User: The target is the flagellar secretion chaperone FliS.

Target sequence: MFTPFHSRSANAYKVVGIETGIPQADPHTLVNMLFEGLLQQIGAARSALARGDIKAKCKHIVSAVRLLEEGLKGGLNHSAGGTLAQTLQDIYDFCEMRLTQANVRNDDRMLDEVRQVIEPIADAWKRIGGAVPVPERVM

Starting binder: SDDDDDDEELFEKIRSDFLELVESQDLSPEAKEEMKKKINSPEFREAFERVLEGIKKNPELKEFLEERLGLKLN

This is the structural model for those sequences.
């Protein structure tokens, strides 16, 4: 009964809103979009909390947790991933717990802590793959 | 093991895993080589150091990772 997460991860990518006309985005681009979506949802939760909109804050935090659980964690290759996959999973687990705590406590500082953990990782991922060599004059 | 040695050990394990991941991708040989070049670059180490710095600024995350990974972060 244990199925690979890859098919569910593909559905989670669609939930992030990457259906805007990129039907076959490579795995690196999909991970970048998941990070961007996660950071956007955290920012939206912080804005909602600052204006006292608790319902919107909850909605954005739930979305952030889903991006972590179904997108980023679901996309990890544990069979080949080694220390990298294990480390990322542990970081994502911590962020999910902290987001849940922030949601219960209405605590902006915990939301900012998650942002501070995720942003350098997202930036590192973008830098590694953003220079995939495609000759500019290839037909 | 000293804190600096564990940080370097983690870096090398992560870099090695990234190189294996790139090799497993269905990409052109030219694309694989460019990604490997990025992974082996000083910029990759700088990115890792910024990630690690962010982890260390969060004492609860640092302890969580140390326990799970069986190492000590500087």
């Amino acid at each position: 009964m244990f199925t690979p997460f890859h098919s569910r991860s593909a559905n989670a990518y669609k939930v992030v809103g990457i259906e805007t006309g990129i039907p076959q985005a490579d795995p690196h681009t999909l991970v970048n979009m998941l990070f961007e979506g996660l950071l956007q949802q955290i920012g939206a939760a912080r804005s909602a909390l600052a204006r006292g909109d608790i319902k919107a804050k909850c909605k954005h935090i739930v979305s952030a947790v889903r991006l972590l659980e179904e997108g980023l964690k679901g996309g990890l290759n544990h069979s080949a991933g080694g220390t990298l996959a294990q480390t990322l999973q542990d970081i994502y687990d911590f962020c999910e717990m902290r987001l849940t705590q922030a949601n219960v406590r209405n605590d902006d500082r915990m939301l900012d802590e998650v942002r501070q953990v995720i942003e350098p990782i997202a930036d590192a991922w973008k830098r590694i793959g953003g220079a995939v060599p495609v000759p500019e004059r290839v037909m | 093991s000293d804190d600096d040695d564990d940080d370097e050990e983690l870096f090398e394990k992560i870099r090695s895993d990234f190189l294996e991941l790139v090799e497993s991708q269905d990409l052109s040989p030219e694309a694989k080589e460019e990604m490997k070049k990025k992974i082996n670059s000083p910029e990759f180490r700088e990115a890792f150091e910024r990630v690690l710095e962010g982890i260390k600024k969060n004492p609860e995350l640092k302890e969580f990772l140390e326990e799970r990974l069986g190492l000590k972060l500087n």

Reply: Every structure and effect on binding described here comes from computation, not experiment.

User: Does the binder edit Asp17Ile + Glu30Leu + Glu34Tyr weaken or strengthen binding?

Reply: It greatly weakens predicted binding, leaving no reliable pose. Isoleucine cannot make Asp17's hydrogen bonds to the backbone of target Thr83 and Leu84. That is a plausible cause, since neither glutamate has a steady contact.

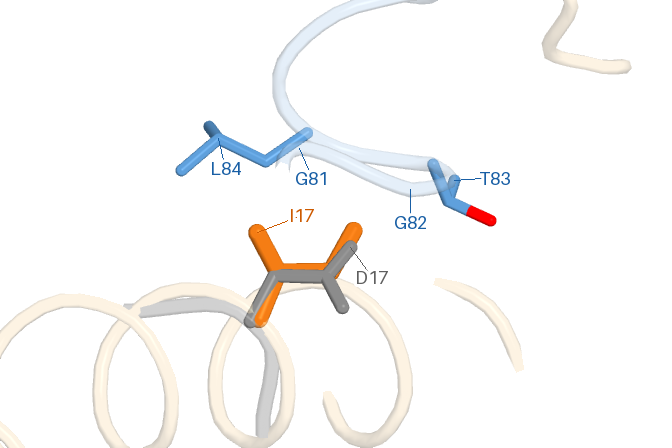
Asp17Ile overlaid on the earlier pose near target Gly81 to Leu84, with the old side chain gray, the new orange and target residues blue. Dashes in these pictures mark polar contacts in a single prediction; the description keeps to bonds found in a majority of the models.

User: Is the effect of Glu20Ser + Val51Ala + Arg68Phe on affinity positive, negative, or null?

Reply: Strongly negative, in the prediction. The binder finds no dependable placement, perhaps because it loses Arg68's salt bridges to target Asp90 and Asp93 while trimming Val51, which rests on target Pro120 and Ile121.

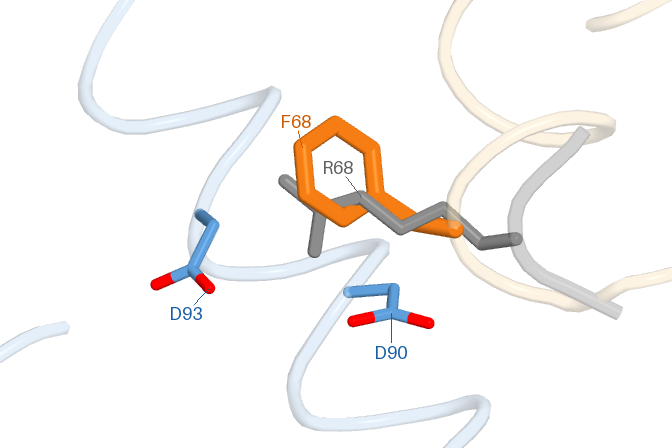
Arg68Phe beside target Asp90 and Asp93.

User: Does Leu21Ile + Arg50Lys + Gly54Gln help or hurt?

Reply: It helps predicted binding, and this design becomes the incumbent. Ile21 gains contact with target Thr3 and Pro4, Gln54 reaches target Gln116 and Pro120, and binder Asn58 gains a hydrogen bond to target Glu113. Lys50 still puts positive charge near target Arg127. Broader contact may explain the gain, but no edit is isolated.

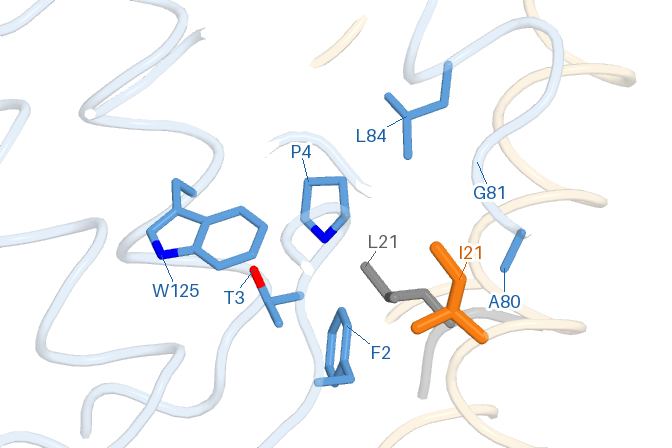
Leu21Ile with target Thr3, Pro4 and Ala80.

User: Could Asp17Glu + Met35Arg + Leu61Ala cost the binder some grip?

Reply: Yes, the modelled grip loosens. The pose shifts, with the longer Glu17 bonding to the backbone of target Gln86 to Leu88. Ala61 loses target Val117, and Arg35's new salt bridge to target Asp26 apparently cannot compensate.

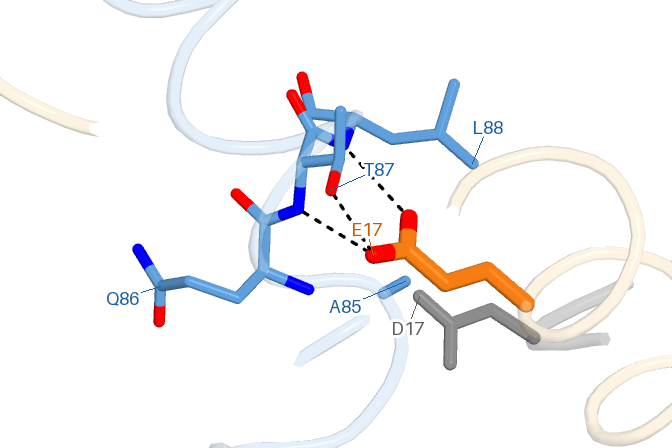
Asp17Glu near target Ala85 to Leu88, with the old binder overlaid on the new pose.

User: Does Gln54Asn + Leu61Ala weaken or strengthen binding?

Reply: It sharply weakens computed binding. Asn54 trades packing against target Gln116 and Pro120 for a backbone hydrogen bond, and Ala61 again loses target Val117. Alanine may be too small for this hydrophobic patch.

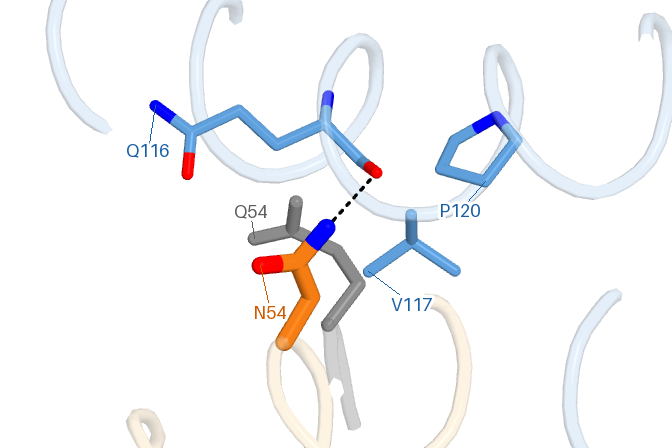
Gln54Asn with target Gln116, Val117 and Pro120.

User: Is the effect of Lys13Gln + Val51Ile positive, negative, or null?

Reply: Negative for predicted affinity. Both positions keep their partners, while binder Phe18 loses target Trp125. The contacts offer no clear explanation.

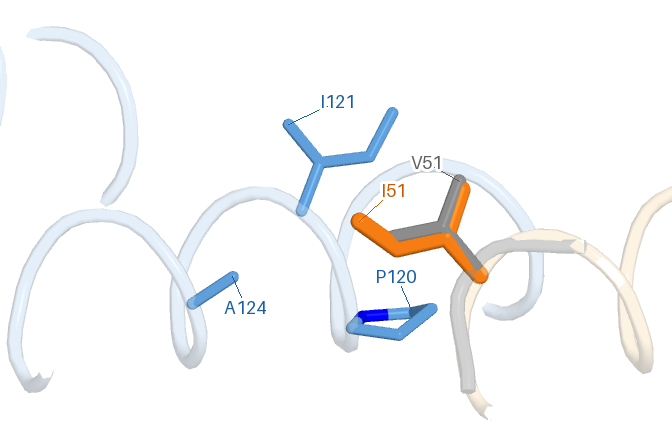
Val51Ile with target Pro120, Ile121 and Ala124.

User: Does Gln54Asn + Phe64Leu help or hurt?

Reply: Neither; expected binding is about the same. Leu64 keeps target Phe94 but gives up Asp90, Asp93 and Met97, and Asn54 keeps target Pro120. A smaller hydrophobic residue seems adequate at binder position 64.

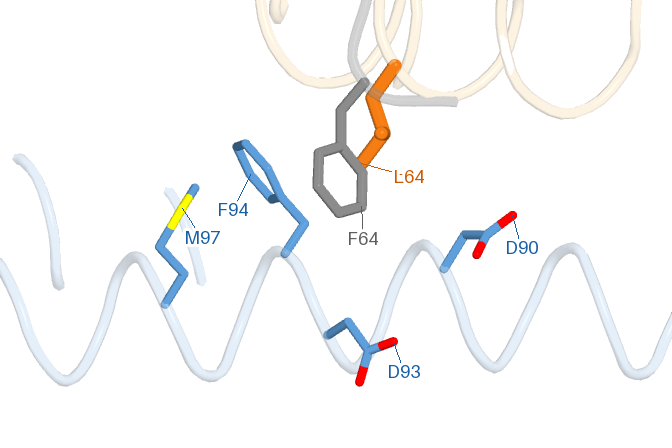
Phe64Leu with target Asp90, Asp93, Phe94 and Met97.

User: Could Ala47Asp + Val51Asp cost some grip?

Reply: Yes, the predicted grip loosens drastically, and no credible pose remains. The original residues lie against target Ala124, Pro120 and Ile121, a nonpolar surface where burying carboxylates is probably costly.

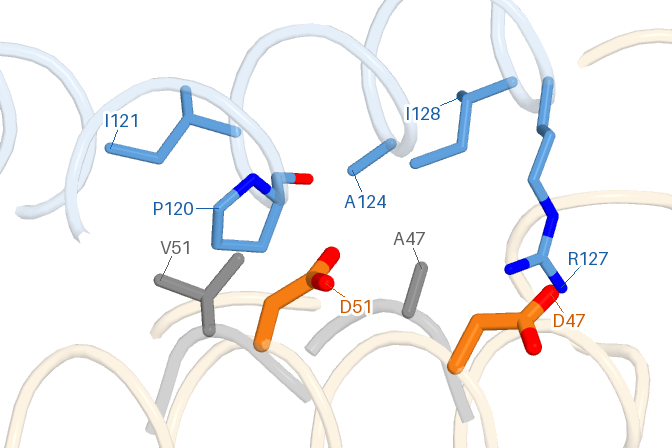
Ala47Asp + Val51Asp overlaid on the earlier pose near target Pro120, Ile121 and Ala124.

User: Does Ile21Leu + Met35Lys weaken or strengthen binding?

Reply: Neither; predicted binding is steady. Leu21 meets target Ala80 instead of Thr3 and Pro4, while Lys35 leaves target Phe2 and grazes Gly130. Contact with the target's N-terminus looks dispensable.

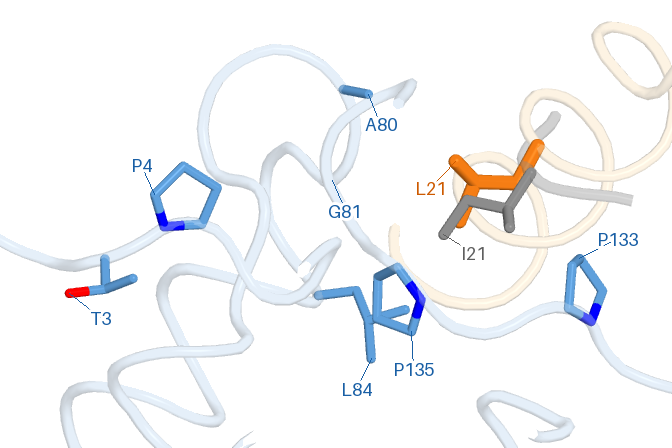
Ile21Leu with target Thr3, Pro4 and Ala80.

User: Is the effect of Ile21Leu + Glu60Gly positive, negative, or null?

Reply: Strongly negative for computed affinity. Glycine gives up Glu60's packing against target Phe94 and salt bridge to target Arg98, and may destabilize the helix. Since the previous trial tolerates Leu21, Glu60Gly is the likelier cause.

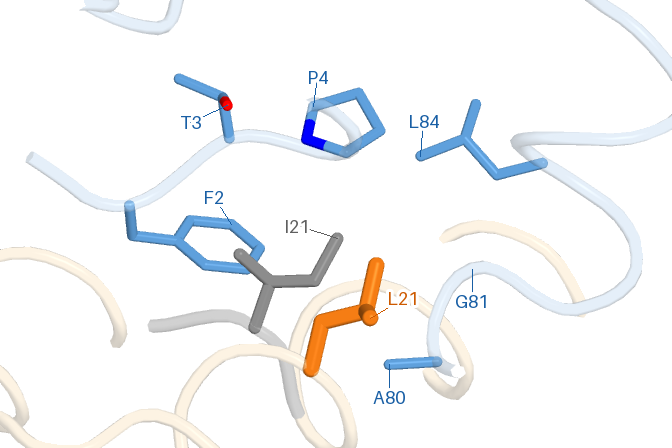
Ile21Leu with target Pro4, Ala80 and Leu84.

User: Does Leu10Met + Phe44Leu + Leu65Asn help or hurt?

Reply: It hurts modelled binding badly, and the placement becomes uncertain. In the incumbent, Phe44 covers target Ile128, and Leu65 sits against target Asp90 and Ile91. Shrinking one and making the other polar may erode both hydrophobic contacts.

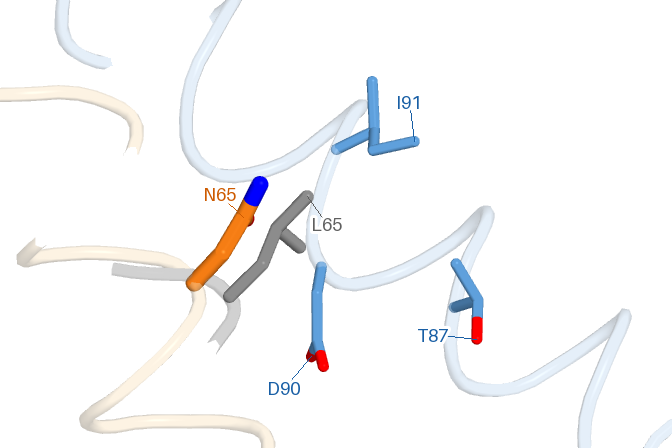
Leu65Asn with target Thr87, Asp90 and Ile91.

User: Could Met35Arg + Leu65Arg loosen the binder's hold?

Reply: Yes, the expected hold is far looser, with no trustworthy pose. An earlier Arg35 variant still docks, so suspicion falls on Arg65, whose charge may suit target Ile91 poorly despite the nearby Asp90.

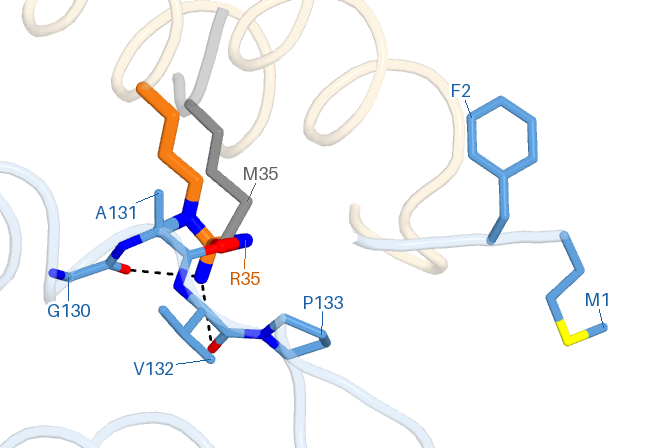
Met35Arg with target Phe2 and Gly130 to Pro133.

User: Does Asp3Gly + Met35Lys weaken or strengthen binding?

Reply: It strengthens predicted binding, and both edits join the incumbent. The contacts do not explain why: binder position 3 has no steady partner before or after, and Lys35 loses target Phe2 without gaining another.

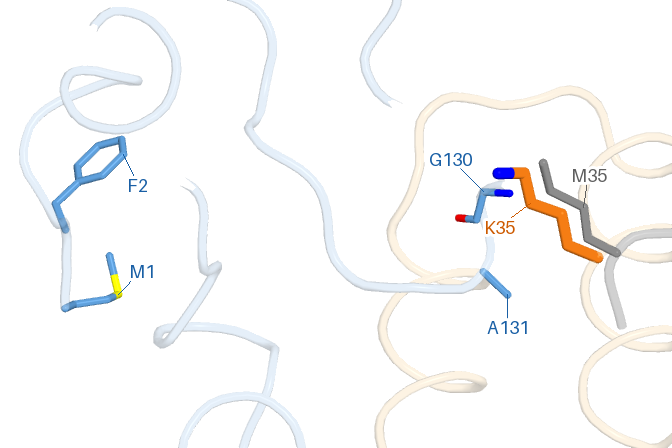
Met35Lys with target Met1, Phe2, Gly130 and Ala131.

User: Is the effect of Leu10Val + Glu60Met + Leu69Lys positive, negative, or null?

Reply: Strongly negative for modelled affinity. Met60 touches target Phe94 and Arg98 but cannot form the salt bridge, Lys69 loses target Gln86 and Thr87, and Val10 drops faint contacts. Lost charge pairing and packing may both contribute.

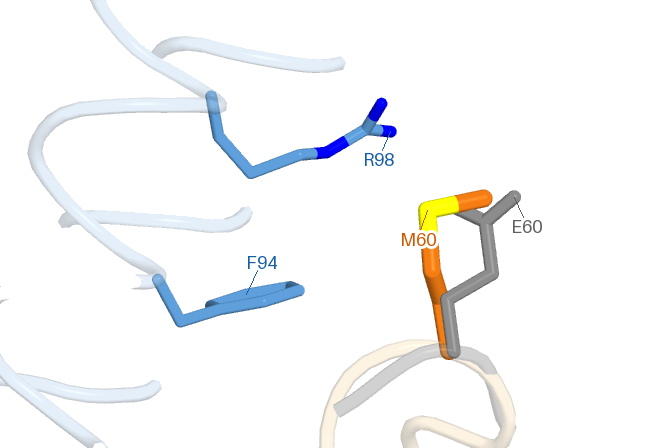
Glu60Met with target Phe94 and Arg98.

User: Does Asp17His + Phe18Val help or hurt?

Reply: It hurts predicted binding. His17 loses the hydrogen bonds to the backbone of target Thr83 and Leu84, and the smaller Val18 only brushes that leucine. Either loss could be responsible.

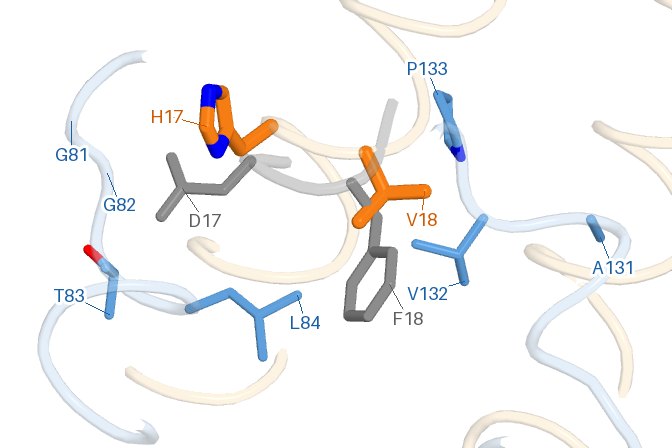
Asp17His + Phe18Val with target Gly81 to Leu84, Val132 and Pro133.

User: Could Lys38Ile + Glu43Asp + Glu46Asp cost some grip?

Reply: No, the computed grip stays about as before. Ile38 settles against target Ile128 and Val132, while target Arg127 gains a backbone hydrogen bond with binder Asp43 and a salt bridge with binder Asp46. These additions may be too exposed to count for much.

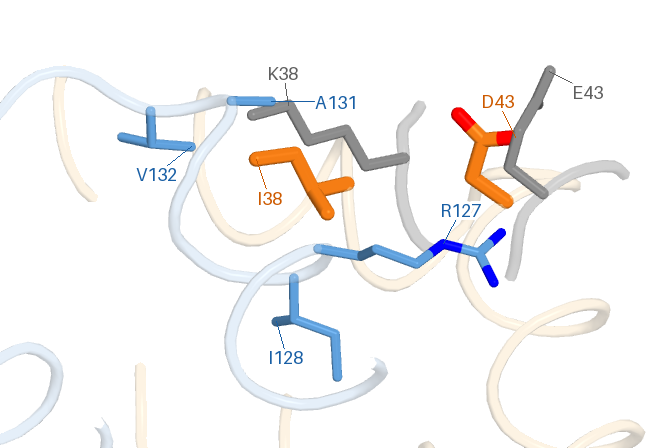
Lys38Ile + Glu43Asp with target Arg127, Ile128 and Val132.

User: Does Ile39Trp + Ala47Leu + Lys50Ile weaken or strengthen binding?

Reply: It greatly weakens predicted binding. No convincing pose emerges, despite removing a like charge near target Arg127. Leu47 may crowd target Ala124, or Trp39, at a position without steady target contact, may disturb the binder's fold.

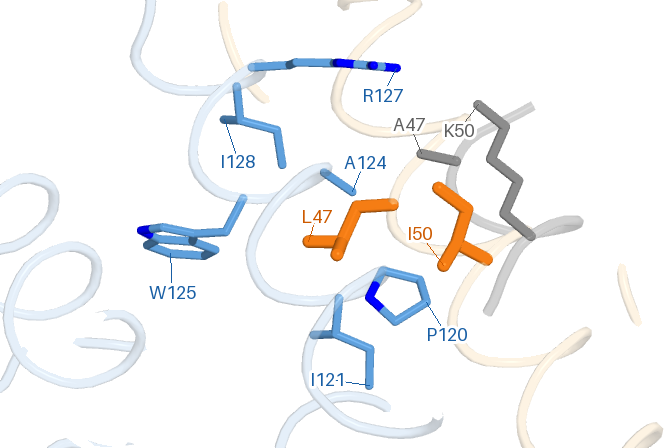
Ala47Leu + Lys50Ile with target Ala124, Arg127 and Ile128.

User: Is the effect of Phe64His + Leu65Asn positive, negative, or null?

Reply: Strongly negative for expected affinity, with no reliable docking. Both edits add polarity where the incumbent covers target Ile91, Phe94 and Met97, probably spoiling hydrophobic packing.

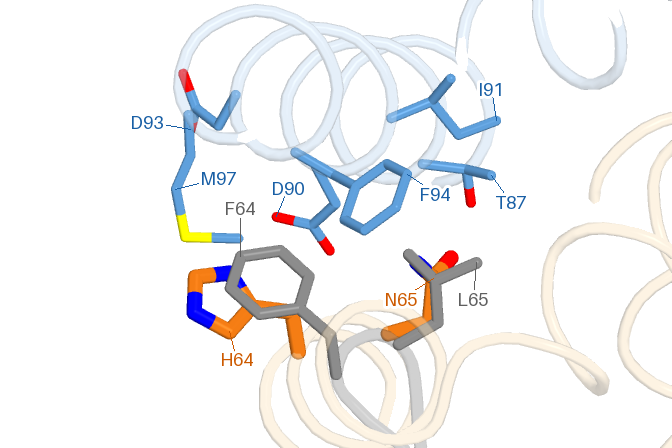
Phe64His + Leu65Asn with target Asp90, Ile91, Phe94 and Met97.

User: Does Phe44Val + Asn58Lys + Leu65Glu help or hurt?

Reply: It severely hurts predicted binding, leaving the pose unresolved. Val44 offers less bulk to target Ile128, Lys58 replaces a hydrogen-bond partner of target Glu113, and Glu65 may repel target Asp90. Their effects cannot be separated.

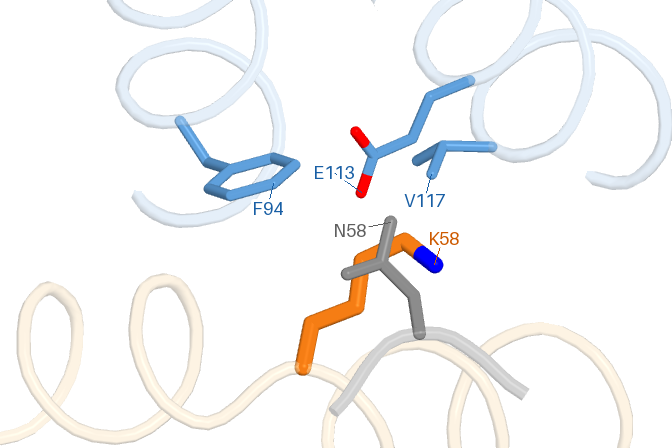
Asn58Lys with target Phe94, Glu113 and Val117.

User: Which design is best overall, and what does this target want?

Reply: The incumbent, carrying Asp3Gly + Leu21Ile + Met35Lys + Arg50Lys + Gly54Gln, is predicted to bind far better than the start, with a confidently modelled interface.

Final binder: SDGDDDDEELFEKIRSDFLEIVESQDLSPEAKEEKKKKINSPEFREAFEKVLEQIKKNPELKEFLEERLGLKLN

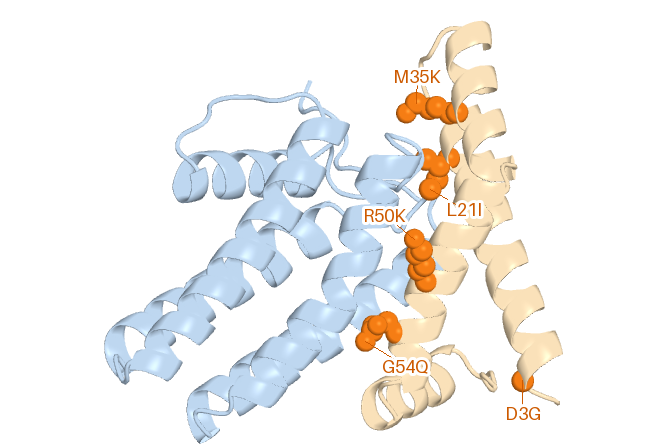
The final complex, with the target pale blue, the binder pale orange and side chains differing from the start as orange spheres.

The predictions favor hydrophobic side chains along the target's helices: binder Leu61 against target Phe94 and Val117, binder Leu65 against target Ile91, binder Phe44 against target Ile128, and binder Phe18 against target Leu84. Binder position 64 accepts phenylalanine or leucine, while Ala47 and Val51 seem best kept compact and nonpolar.

Around this core, they favor binder Asp17 bonding to the backbone of target Thr83 and Leu84, binder Glu60 pairing with target Arg98, and binder Arg68 pairing with target Asp90. Binder Gln54, Asn58 and Leu69 extend the contact surface.

They disfavor polar or charged residues at binder position 65, acids at 47 and 51, alanine at 61, and replacing Asp17 or Glu60. Because the edits come in groups, each of these preferences remains an inference.